User: The target is a glutaredoxin family protein from Nitrospinota.

Target sequence: MPITLEILTKKDCCLCDDAKIIIDRVLQDYDARLIITDIESDNDLFEQYKEKIPVLKINEAEHFVFKVHEITLRKKLDKILRQEK

Starting nanobody, numbered sequentially along the chain: EVQLVESGGGLVQPGGSLRLSCAASGRTSNVARLGWYRQAPGKGRELVAGINVRRDSIGYADSVKGRFTISRDNAKNTLYLQMNSLRPEDTAVYYCAFILEERRGFPLIVDYYWGQGTLVTVSS

Predicted structure:
């Protein structure tokens, strides 16, 4: 089952752009997909996340808020892949 | 489907110059980000220079600022990296990447395309 990363973002978000750069670099080495959710497309998402972006979820669980750390992300993905053996 | 072919790598002495090209074939209308990455032996792949299409902005790694210039020819669907004042620490395999954000429903789906890489060796 492929790993799904979901980043919760909004327009004009520098921290979101920074996070995407890191994710782009990491995903070259993993069989995983990235999806992007614009919190401004849903009022409930906006109220829930407007002061908490970016959020990176891995397989529907929140793992990072505000900043994505490359080494930690790789460790989390490696752990998931080991457990799926 | 997008295919990327890098060219322009080679052996060059310190202080020299090279120009890398990345020709893209296929549909690239939804490109959101594109750039050049490099990977030295035993190290992770790092972003060297990138274009964010949506923000119309260009960024460089601190180690290459003032020496490298990224550019794009939309008509030829080609991404370039001009590398001047090359140093031995610039030795790496260089990869181009086109990153598309496609609306196929909700949420947006990100598609990553990578070239096969072109080797740059900077040595006396």
């Amino acid at each position: 089952m492929p790993i799904t990363l979901e980043i919760l973002t909004k327009k004009d978000c520098c921290l979101c752009d920074d996070a995407k750069i890191i994710i782009d670099r990491v995903l070259q080495d993993y069989d995983a997909r990235l999806i992007i959710t614009d919190i401004e497309s849903d009022n409930d998402l906006f109220e829930q996340y407007k002061e908490k972006i970016p959020v990176l979820k891995i397989n529907e669980a929140e793992h990072f808020v505000f900043k994505v750390h490359e080494i930690t992300l790789r460790k989390k993905l490696d752990k998931i892949l080991r457990q799926e053996k | 489907e997008v295919q990327l072919v890098e060219s322009g790598g080679g052996l060059v002495q310190p202080g020299g110059s090279l120009r890398l090209s990345c020709a893209a074939s296929g549909r690239t209308s939804n490109v959101a980000r594109l750039g050049w990455y490099r990977q030295a032996p035993g190290k992770g792949r790092e972003l060297v220079a990138g274009i964010n299409v949506r923000r119309d902005s260009i960024g460089y790694a601190d180690s290459v600022k003032g020496r490298f210039t990224i550019s794009r020819d939309n008509a030829k669907n080609t991404l370039y990296l001009q590398m001047n004042s090359l140093r031995p620490e610039d030795t790496a395999v260089y990869y181009c990447a086109f990153i598309l954000e496609e609306r196929r429903g909700f949420p947006l789906i990100v598609d990553y395309y990578w070239g096969q890489g072109t080797l740059v060796t900077v040595s006396s």

Model: Every structure and every effect on binding discussed here is computed rather than measured.

User: The first variant is E101L+L108P, in the binder's CDR3 loop. Glu101 forms a salt bridge with target Lys20 and touches Ile36, while Leu108 shares a backbone hydrogen bond with Ile36. True or false: predicted binding falls below that of the starting design.

Model: True, it is predicted to bind less well, so the start remains the working design. No reliable pose emerges. Leucine cannot form the salt bridge and proline lacks a backbone NH, so either substitution could be responsible.

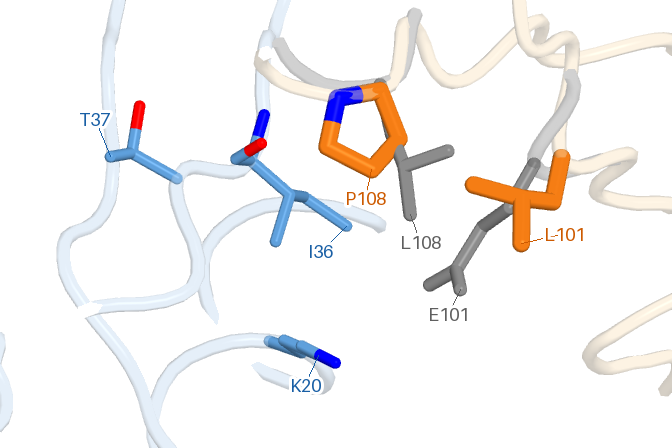
E101L+L108P laid onto the earlier pose near target Lys20, Ile36 and Thr37, with old side chains gray, new ones orange and target residues blue. These views use one predicted model apiece and draw its polar contacts as dashes; the text goes by what most predictions agree on, which may be fewer bonds.

User: Determine whether predicted binding rises after R55E+P107R. Arg55 in CDR2 pairs with target Asp17, and Pro107 in CDR3 rests on target Ile35 and Thr37.

Model: Yes, it rises, and this becomes the working design. Glu55 has no lasting contact, but Arg107 keeps both of proline's partners and adds a salt bridge to target Glu6. The pose shifts, bringing binder Phe106 against target Ser41 and Asp42 and into a backbone hydrogen bond with Asp38. Arginine's reach and charge plausibly help, though neither substitution is tested alone.

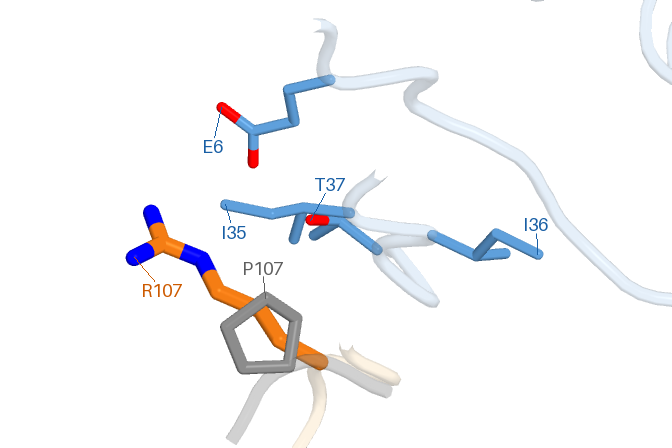
P107R with target Glu6, Ile35, Ile36 and Thr37.

User: Binder Arg33, in CDR1, now only grazes target Asp24, while Leu108 both lies against target Ile36 and bonds to its backbone. Tighter or looser predicted binding after R33Q+L108F?

Model: Looser. Gln33 makes no steady contact, and Phe108 keeps leucine's interactions. Binder Val110 loses its packing on target Leu34 and Ile36, although backbone bonds appear at target Asp31 and Ala32. The larger ring may crowd its neighbour, but the lost charge could also matter.

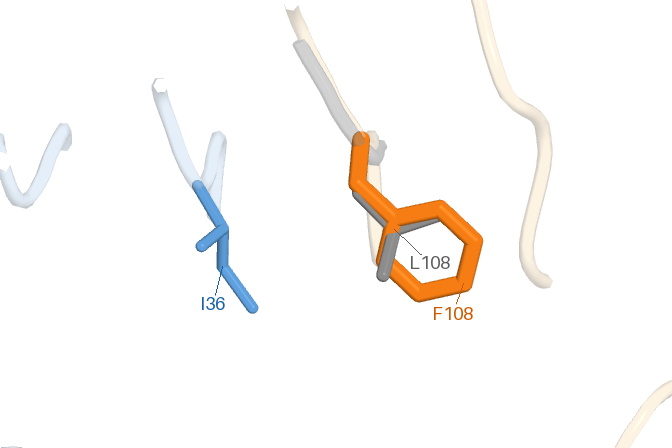
L108F beside target Ile36.

User: How does F106H+L108P alter predicted recognition? Phe106 covers target Thr37, Ser41, Asp42 and Leu45 and bonds to the Asp38 backbone, and Leu108 still holds Ile36.

Model: Predicted recognition worsens sharply, with no dependable placement of the binder. The CDR3 backbone runs alongside a target strand, and proline at 108 probably interrupts that pairing. The effect of the more polar histidine cannot be separated out.

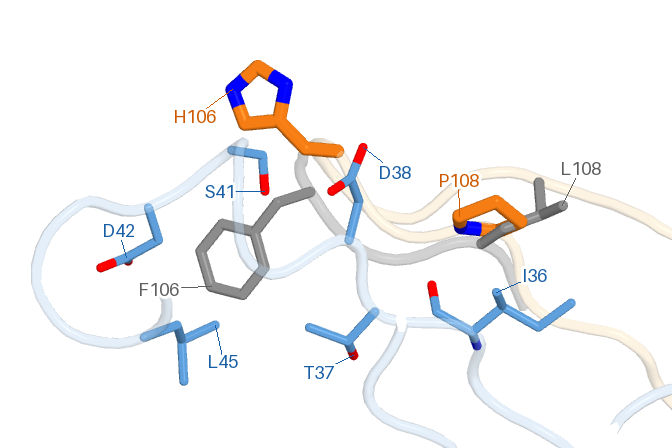
F106H+L108P near target Ile36, Thr37, Asp38, Ser41, Asp42 and Leu45.

User: Rate I109S+D111P as a change to predicted binding. In CDR3, Ile109 leans on target Arg33 and Ile35, and Asp111 forms a salt bridge with that same arginine.

Model: Very harmful, most likely. The model cannot settle on a complex. Serine offers little packing surface and proline carries no charge. Proline may also distort the backbone next to binder Val110, which pairs with target Leu34.

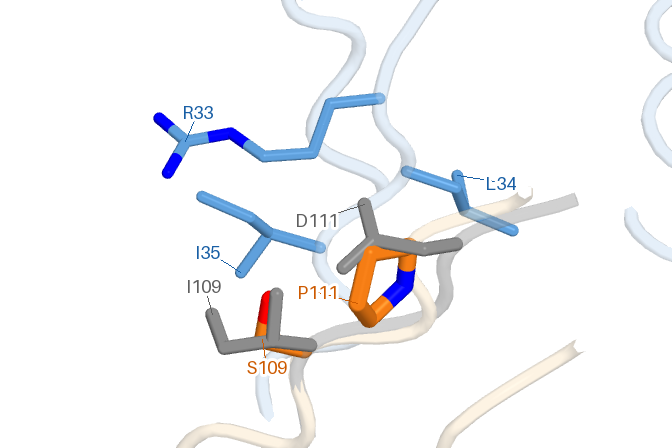
I109S+D111P near target Arg33, Leu34 and Ile35.

User: Does F106Y+I109P weaken or strengthen the predicted grip? Phe106 sits on the target patch from Thr37 to Leu45, and Ile109 on target Arg33 and Ile35.

Model: It weakens the predicted grip, and the pose becomes uncertain. Tyrosine adds only a hydroxyl, whereas proline constrains the middle of the paired stretch. That makes Pro109 the likelier cause, though the pair leaves this open.

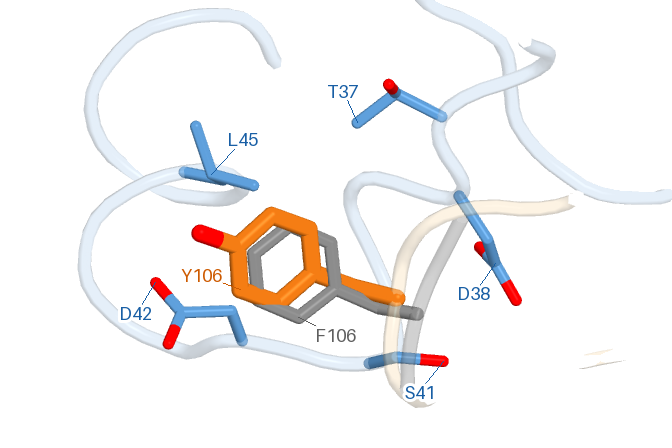
F106Y with target Thr37, Asp38, Ser41, Asp42 and Leu45.

User: F106V alone replaces the ring that touches target Thr37, Ser41, Asp42 and Leu45. True or false: the binder is no longer predicted to bind as well as the working design.

Model: False; it is predicted to bind about as well, and the working design stays. Val106 packs only against target Ser41 but retains the backbone bond to Asp38. The main chain seems to matter more here than the ring's broad coverage.

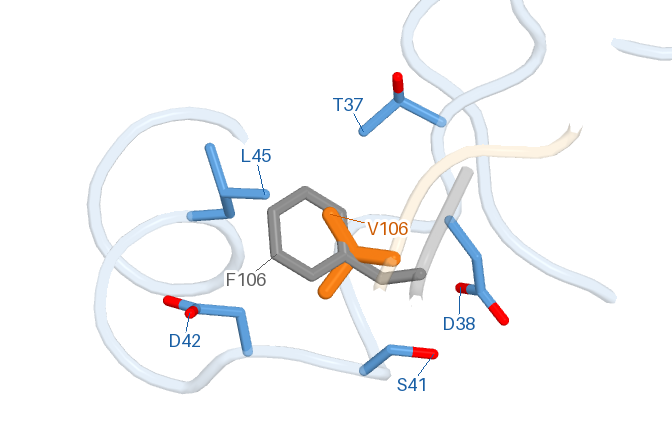
F106V with target Thr37, Asp38, Ser41, Asp42 and Leu45.

User: Determine whether predicted binding rises after R107N+Y112A. Arg107 bridges to target Glu6 across Ile35 and Thr37. Tyr112, also in CDR3, hydrogen bonds to target Asp24 and packs against it, Leu27 and Leu34.

Model: No, it falls steeply, and no trustworthy arrangement is found. Asparagine is short and uncharged, and alanine cannot cover the target's leucines. The variant probably loosens both ends of the paired stretch at once.

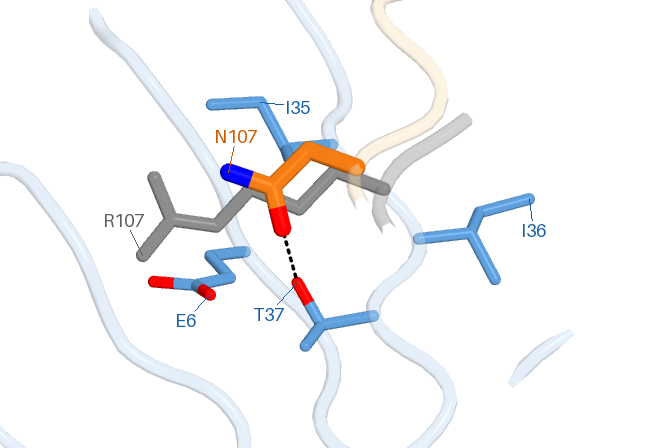
R107N near target Glu6, Ile35, Ile36 and Thr37.

User: Binder Arg107 and Asp111 form salt bridges with target Glu6 and Arg33, respectively. Tighter or looser predicted binding after R107D+D111Y?

Model: Much looser, with no convincing pose. Aspartate would put a negative charge near target Glu6, which should repel it. Tyrosine trades the other bridge's charge for bulk and may share the blame.

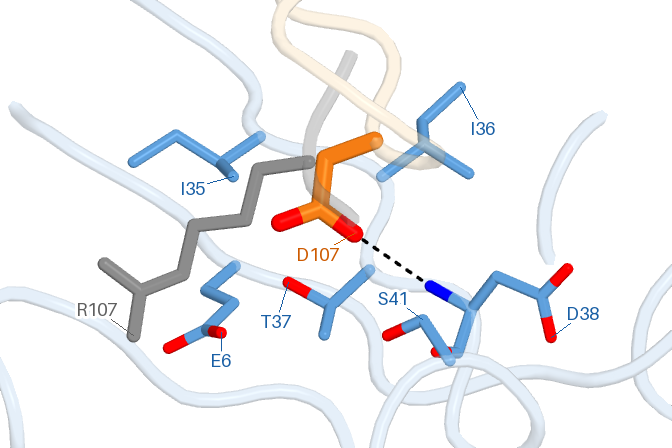
R107D near target Glu6, Ile35, Thr37 and Asp38.

User: How does D111G on its own alter predicted recognition? It removes the side chain that pairs with target Arg33.

Model: Predicted recognition is essentially unchanged, so the glycine is not kept. Gly111 only brushes target Ala32 and Arg33, while binder Tyr112 and Trp114 gain hydrogen bonds to the backbone of target Ala32 and Gln28. Either the salt bridge contributes little or those bonds compensate. Its loss alone therefore seems unlikely to explain the results with proline or tyrosine here.

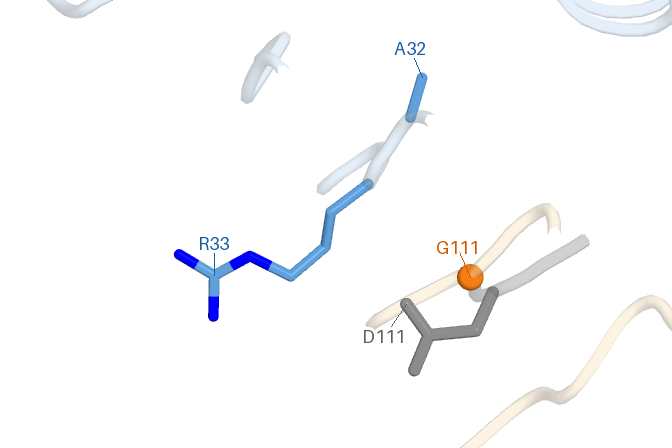
D111G beside target Ala32 and Arg33.

User: Rate R107A+L108P for predicted binding. Arg107 contacts target Glu6, Ile35 and Thr37, and Leu108 pairs with the Ile36 backbone.

Model: Strongly harmful, most likely. The binder has no well-defined position. Alanine gives up the charge and most of the packing surface. Every variant with Pro108 has lost its pose, which suggests a backbone problem, although each also carries another substitution.

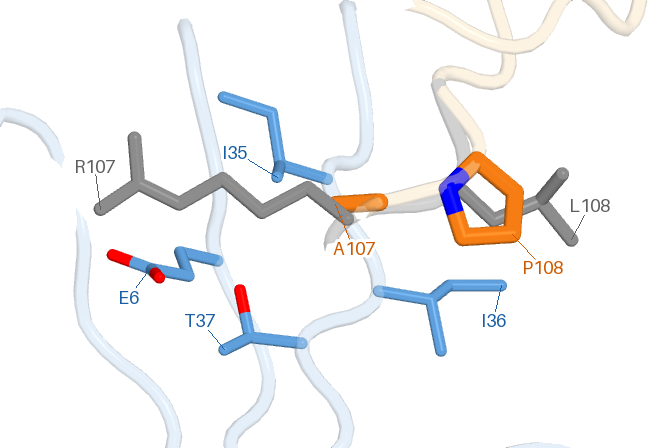
R107A+L108P near target Glu6, Ile35, Ile36 and Thr37.

User: Does I109E+V110I weaken or strengthen the predicted grip? Ile109 touches target Arg33 and Ile35. Val110 bonds to the target Leu34 backbone and nestles against Leu34 and Ile36.

Model: Neither; the predicted grip is about the same, and neither substitution is carried forward. Glu109 exchanges packing for a salt bridge with target Arg33, and Ile110 keeps valine's contacts. Binder Tyr112 and Trp114 again gain bonds to the target backbone. Position 109 apparently need not be hydrophobic, at least alongside Ile110.

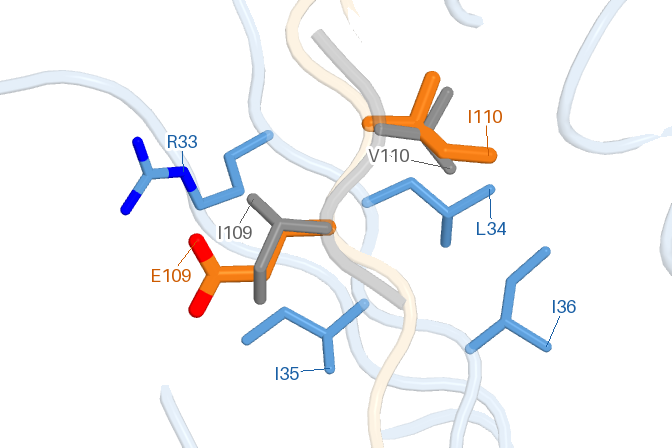
I109E+V110I with target Arg33, Leu34, Ile35 and Ile36.

User: Val31, in CDR1, has no regular contact with the target. True or false: with V31T, predicted binding falls short of the working design.

Model: False; it is predicted to bind better, and Thr31 joins the working design. It makes no steady contact either. Elsewhere, framework Tyr37 hydrogen bonds to target Gln28, binder Asp111 packs against target Arg33, and binder Tyr112 pairs with the target Ala32 backbone, while Val110 slips off target Ile36. The effect looks indirect, and the contacts do not reveal its cause.

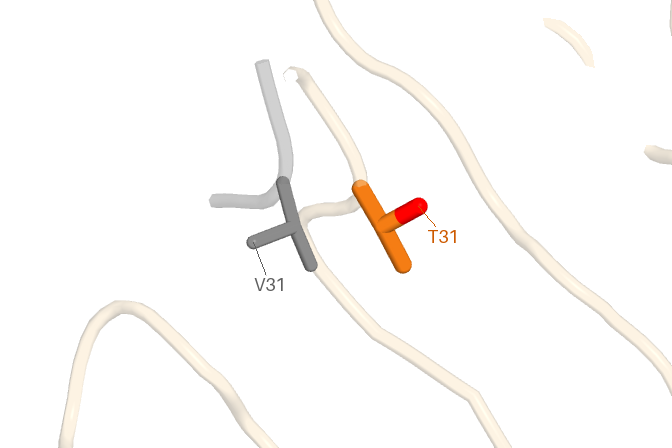
V31T, with no target residue close enough to be drawn.

User: Determine whether predicted binding rises after L108V. Leu108 has side-chain packing and a backbone bond with target Ile36.

Model: No, it falls. Val108 keeps the bond but loses the packing. Binder Val110 regains target Ile36, yet the contacts that arrived with Thr31 disappear. This single substitution suggests that the side chain matters at 108, and that valine is too short to replace leucine.

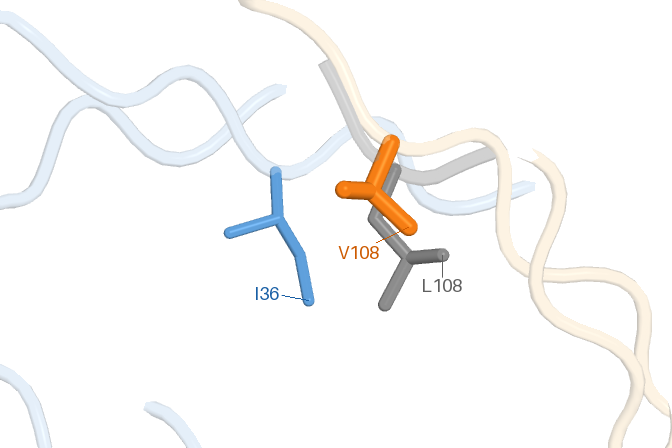
L108V beside target Ile36.

User: Arg54 in CDR2 has no stable target contact, and Val110 now packs only on target Leu34, with which it shares a backbone bond. Tighter or looser predicted binding after R54L+V110I?

Model: Tighter, and both enter the working design. Leu54 also lacks a stable contact, while Ile110 keeps the bond and spans target Leu34 and Ile36. Framework Arg45 gains a salt bridge to target Asp29, binder Tyr113 meets target Met1, and Trp114 bonds to the target Leu27 backbone, though Tyr37 loses its hydrogen bond. The extra carbon may fill the hydrophobic patch better, but V110I brought no gain alongside I109E, so it cannot take sole credit.

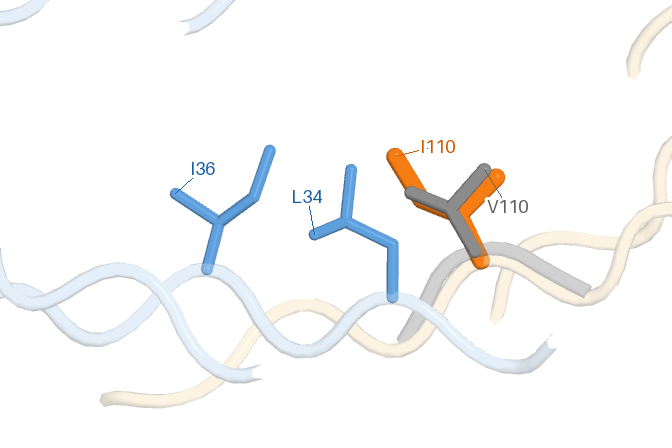
V110I against target Leu34 and Ile36.

User: How does L108N+D111S alter predicted recognition? Leu108 holds target Ile36, and Asp111 now touches target Met1 as well as bridging to Arg33.

Model: Predicted recognition worsens greatly. Asn108 keeps only the backbone bond, and Ser111 hardly reaches target Ala32 and Arg33. Contacts grow around target Gln28, but the Arg45 salt bridge and Tyr113 packing vanish. Since glycine was tolerated at 111 earlier and valine was costly at 108, lost hydrophobic contact with Ile36 is the stronger suspect.

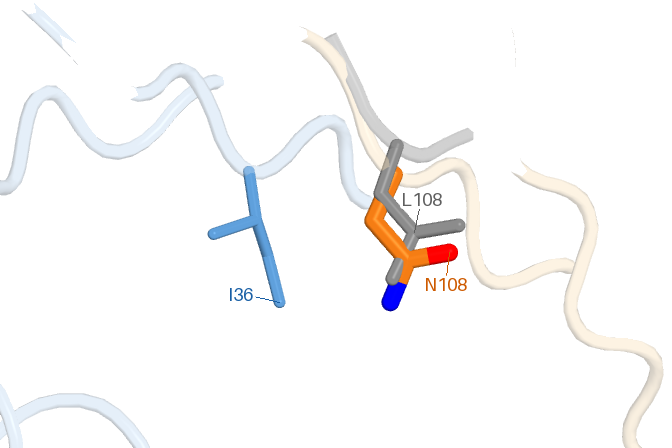
L108N beside target Ile36.

User: Rate F106V+Y112F for predicted binding. Phe106 still covers the target from Thr37 to Leu45. Tyr112 hydrogen bonds to target Asp24, rests on Leu27 and Leu34, and pairs with the Ala32 backbone.

Model: Neutral, most likely, so the working design stands. Val106 again keeps target Asp38 and Ser41. Phe112 retains everything except the Asp24 bond, and binder Arg107 loses a hydrogen bond to target Thr37. Taken with the Ala112 variant, this suggests that the ring matters more than its hydroxyl.

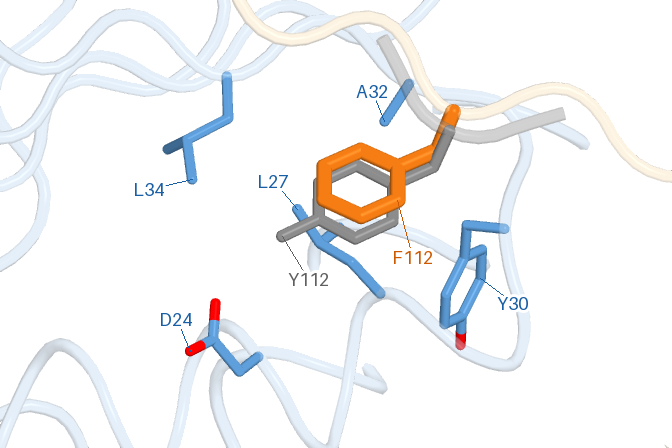
Y112F with target Asp24, Leu27, Tyr30, Ala32 and Leu34.

User: Does I110T+D111Y weaken or strengthen the predicted grip? Ile110 lies on target Leu34 and Ile36, and Asp111 contacts target Met1 and Arg33.

Model: It weakens the predicted grip severely, leaving no credible pose. Threonine would press a hydroxyl against hydrophobic side chains. Tyrosine at 111 has also accompanied a lost pose before and may be too bulky, so either could be the cause.

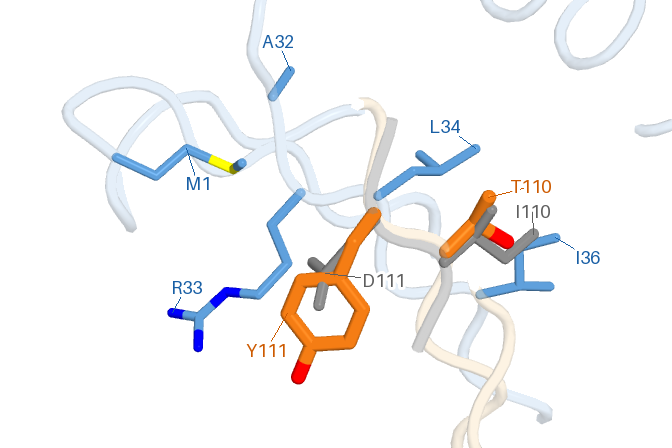
I110T+D111Y near target Met1, Ala32, Arg33, Leu34 and Ile36.

User: Arg104 in CDR3 sits near the similarly charged target Arg33. Arg107 bridges to target Glu6, packs on Ile35 and Thr37, and hydrogen bonds to Thr37. True or false: R104F+R107G lowers predicted binding.

Model: True, predicted binding is far weaker. Phe104 finds no lasting partner, and Gly107 just skims target Ile36 and Thr37. Target Gln28 gains contacts, but binder Phe106 leaves target Leu45, and the Arg45 salt bridge and the Trp114 bond to target Leu27 are lost. Any relief of repulsion is probably outweighed by losing Arg107.

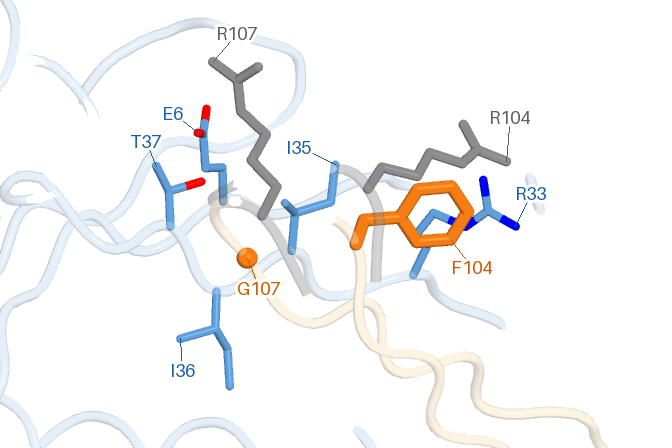
R104F+R107G with target Glu6, Arg33, Ile35, Ile36 and Thr37.

User: Which design comes out best overall?

Model: The one carrying V31T+R54L+R55E+P107R+V110I. It is predicted to bind far better than the start, and its interface is modelled with confidence.

Final sequence: EVQLVESGGGLVQPGGSLRLSCAASGRTSNTARLGWYRQAPGKGRELVAGINVLEDSIGYADSVKGRFTISRDNAKNTLYLQMNSLRPEDTAVYYCAFILEERRGFRLIIDYYWGQGTLVTVSS

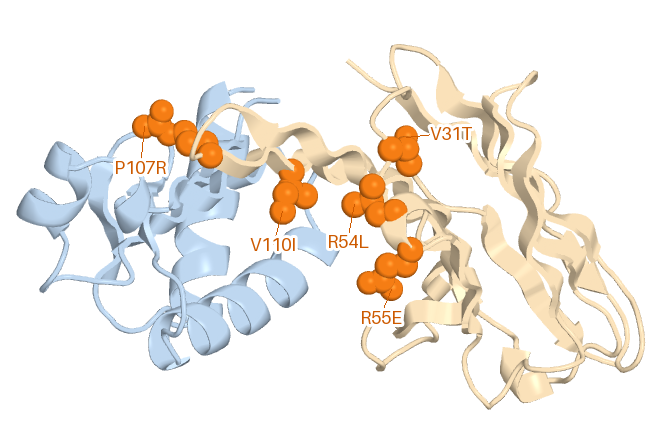
The final complex, with the target pale blue, the binder pale orange and side chains that differ from the start as orange spheres.

User: What does this target want from a binder?

Model: The predictions favor a CDR3 that lies along the target's strand, with binder positions 106, 108, 110 and 112 bonding to the backbone of target Asp38, Ile36, Leu34 and Ala32. They favor arginine at 107, facing target Glu6, leucine at 108 against Ile36, isoleucine or valine at 110 over Leu34 and Ile36, and an aromatic ring at 112 on Leu27 and Leu34. Framework Tyr37, Arg45 and Trp114 add contacts around target Gln28. Thr31 helps without a steady contact, while the contributions of Leu54 and Glu55 remain unresolved.

There is some freedom: valine is tolerated at 106, glutamate at 109 alongside Ile110, and glycine at 111. The predictions disfavor shortening Leu108. On the evidence of paired substitutions, they also argue against proline at 108, 109 or 111, polar side chains at 108 or 110, tyrosine at 111, and small or acidic replacements for Arg107.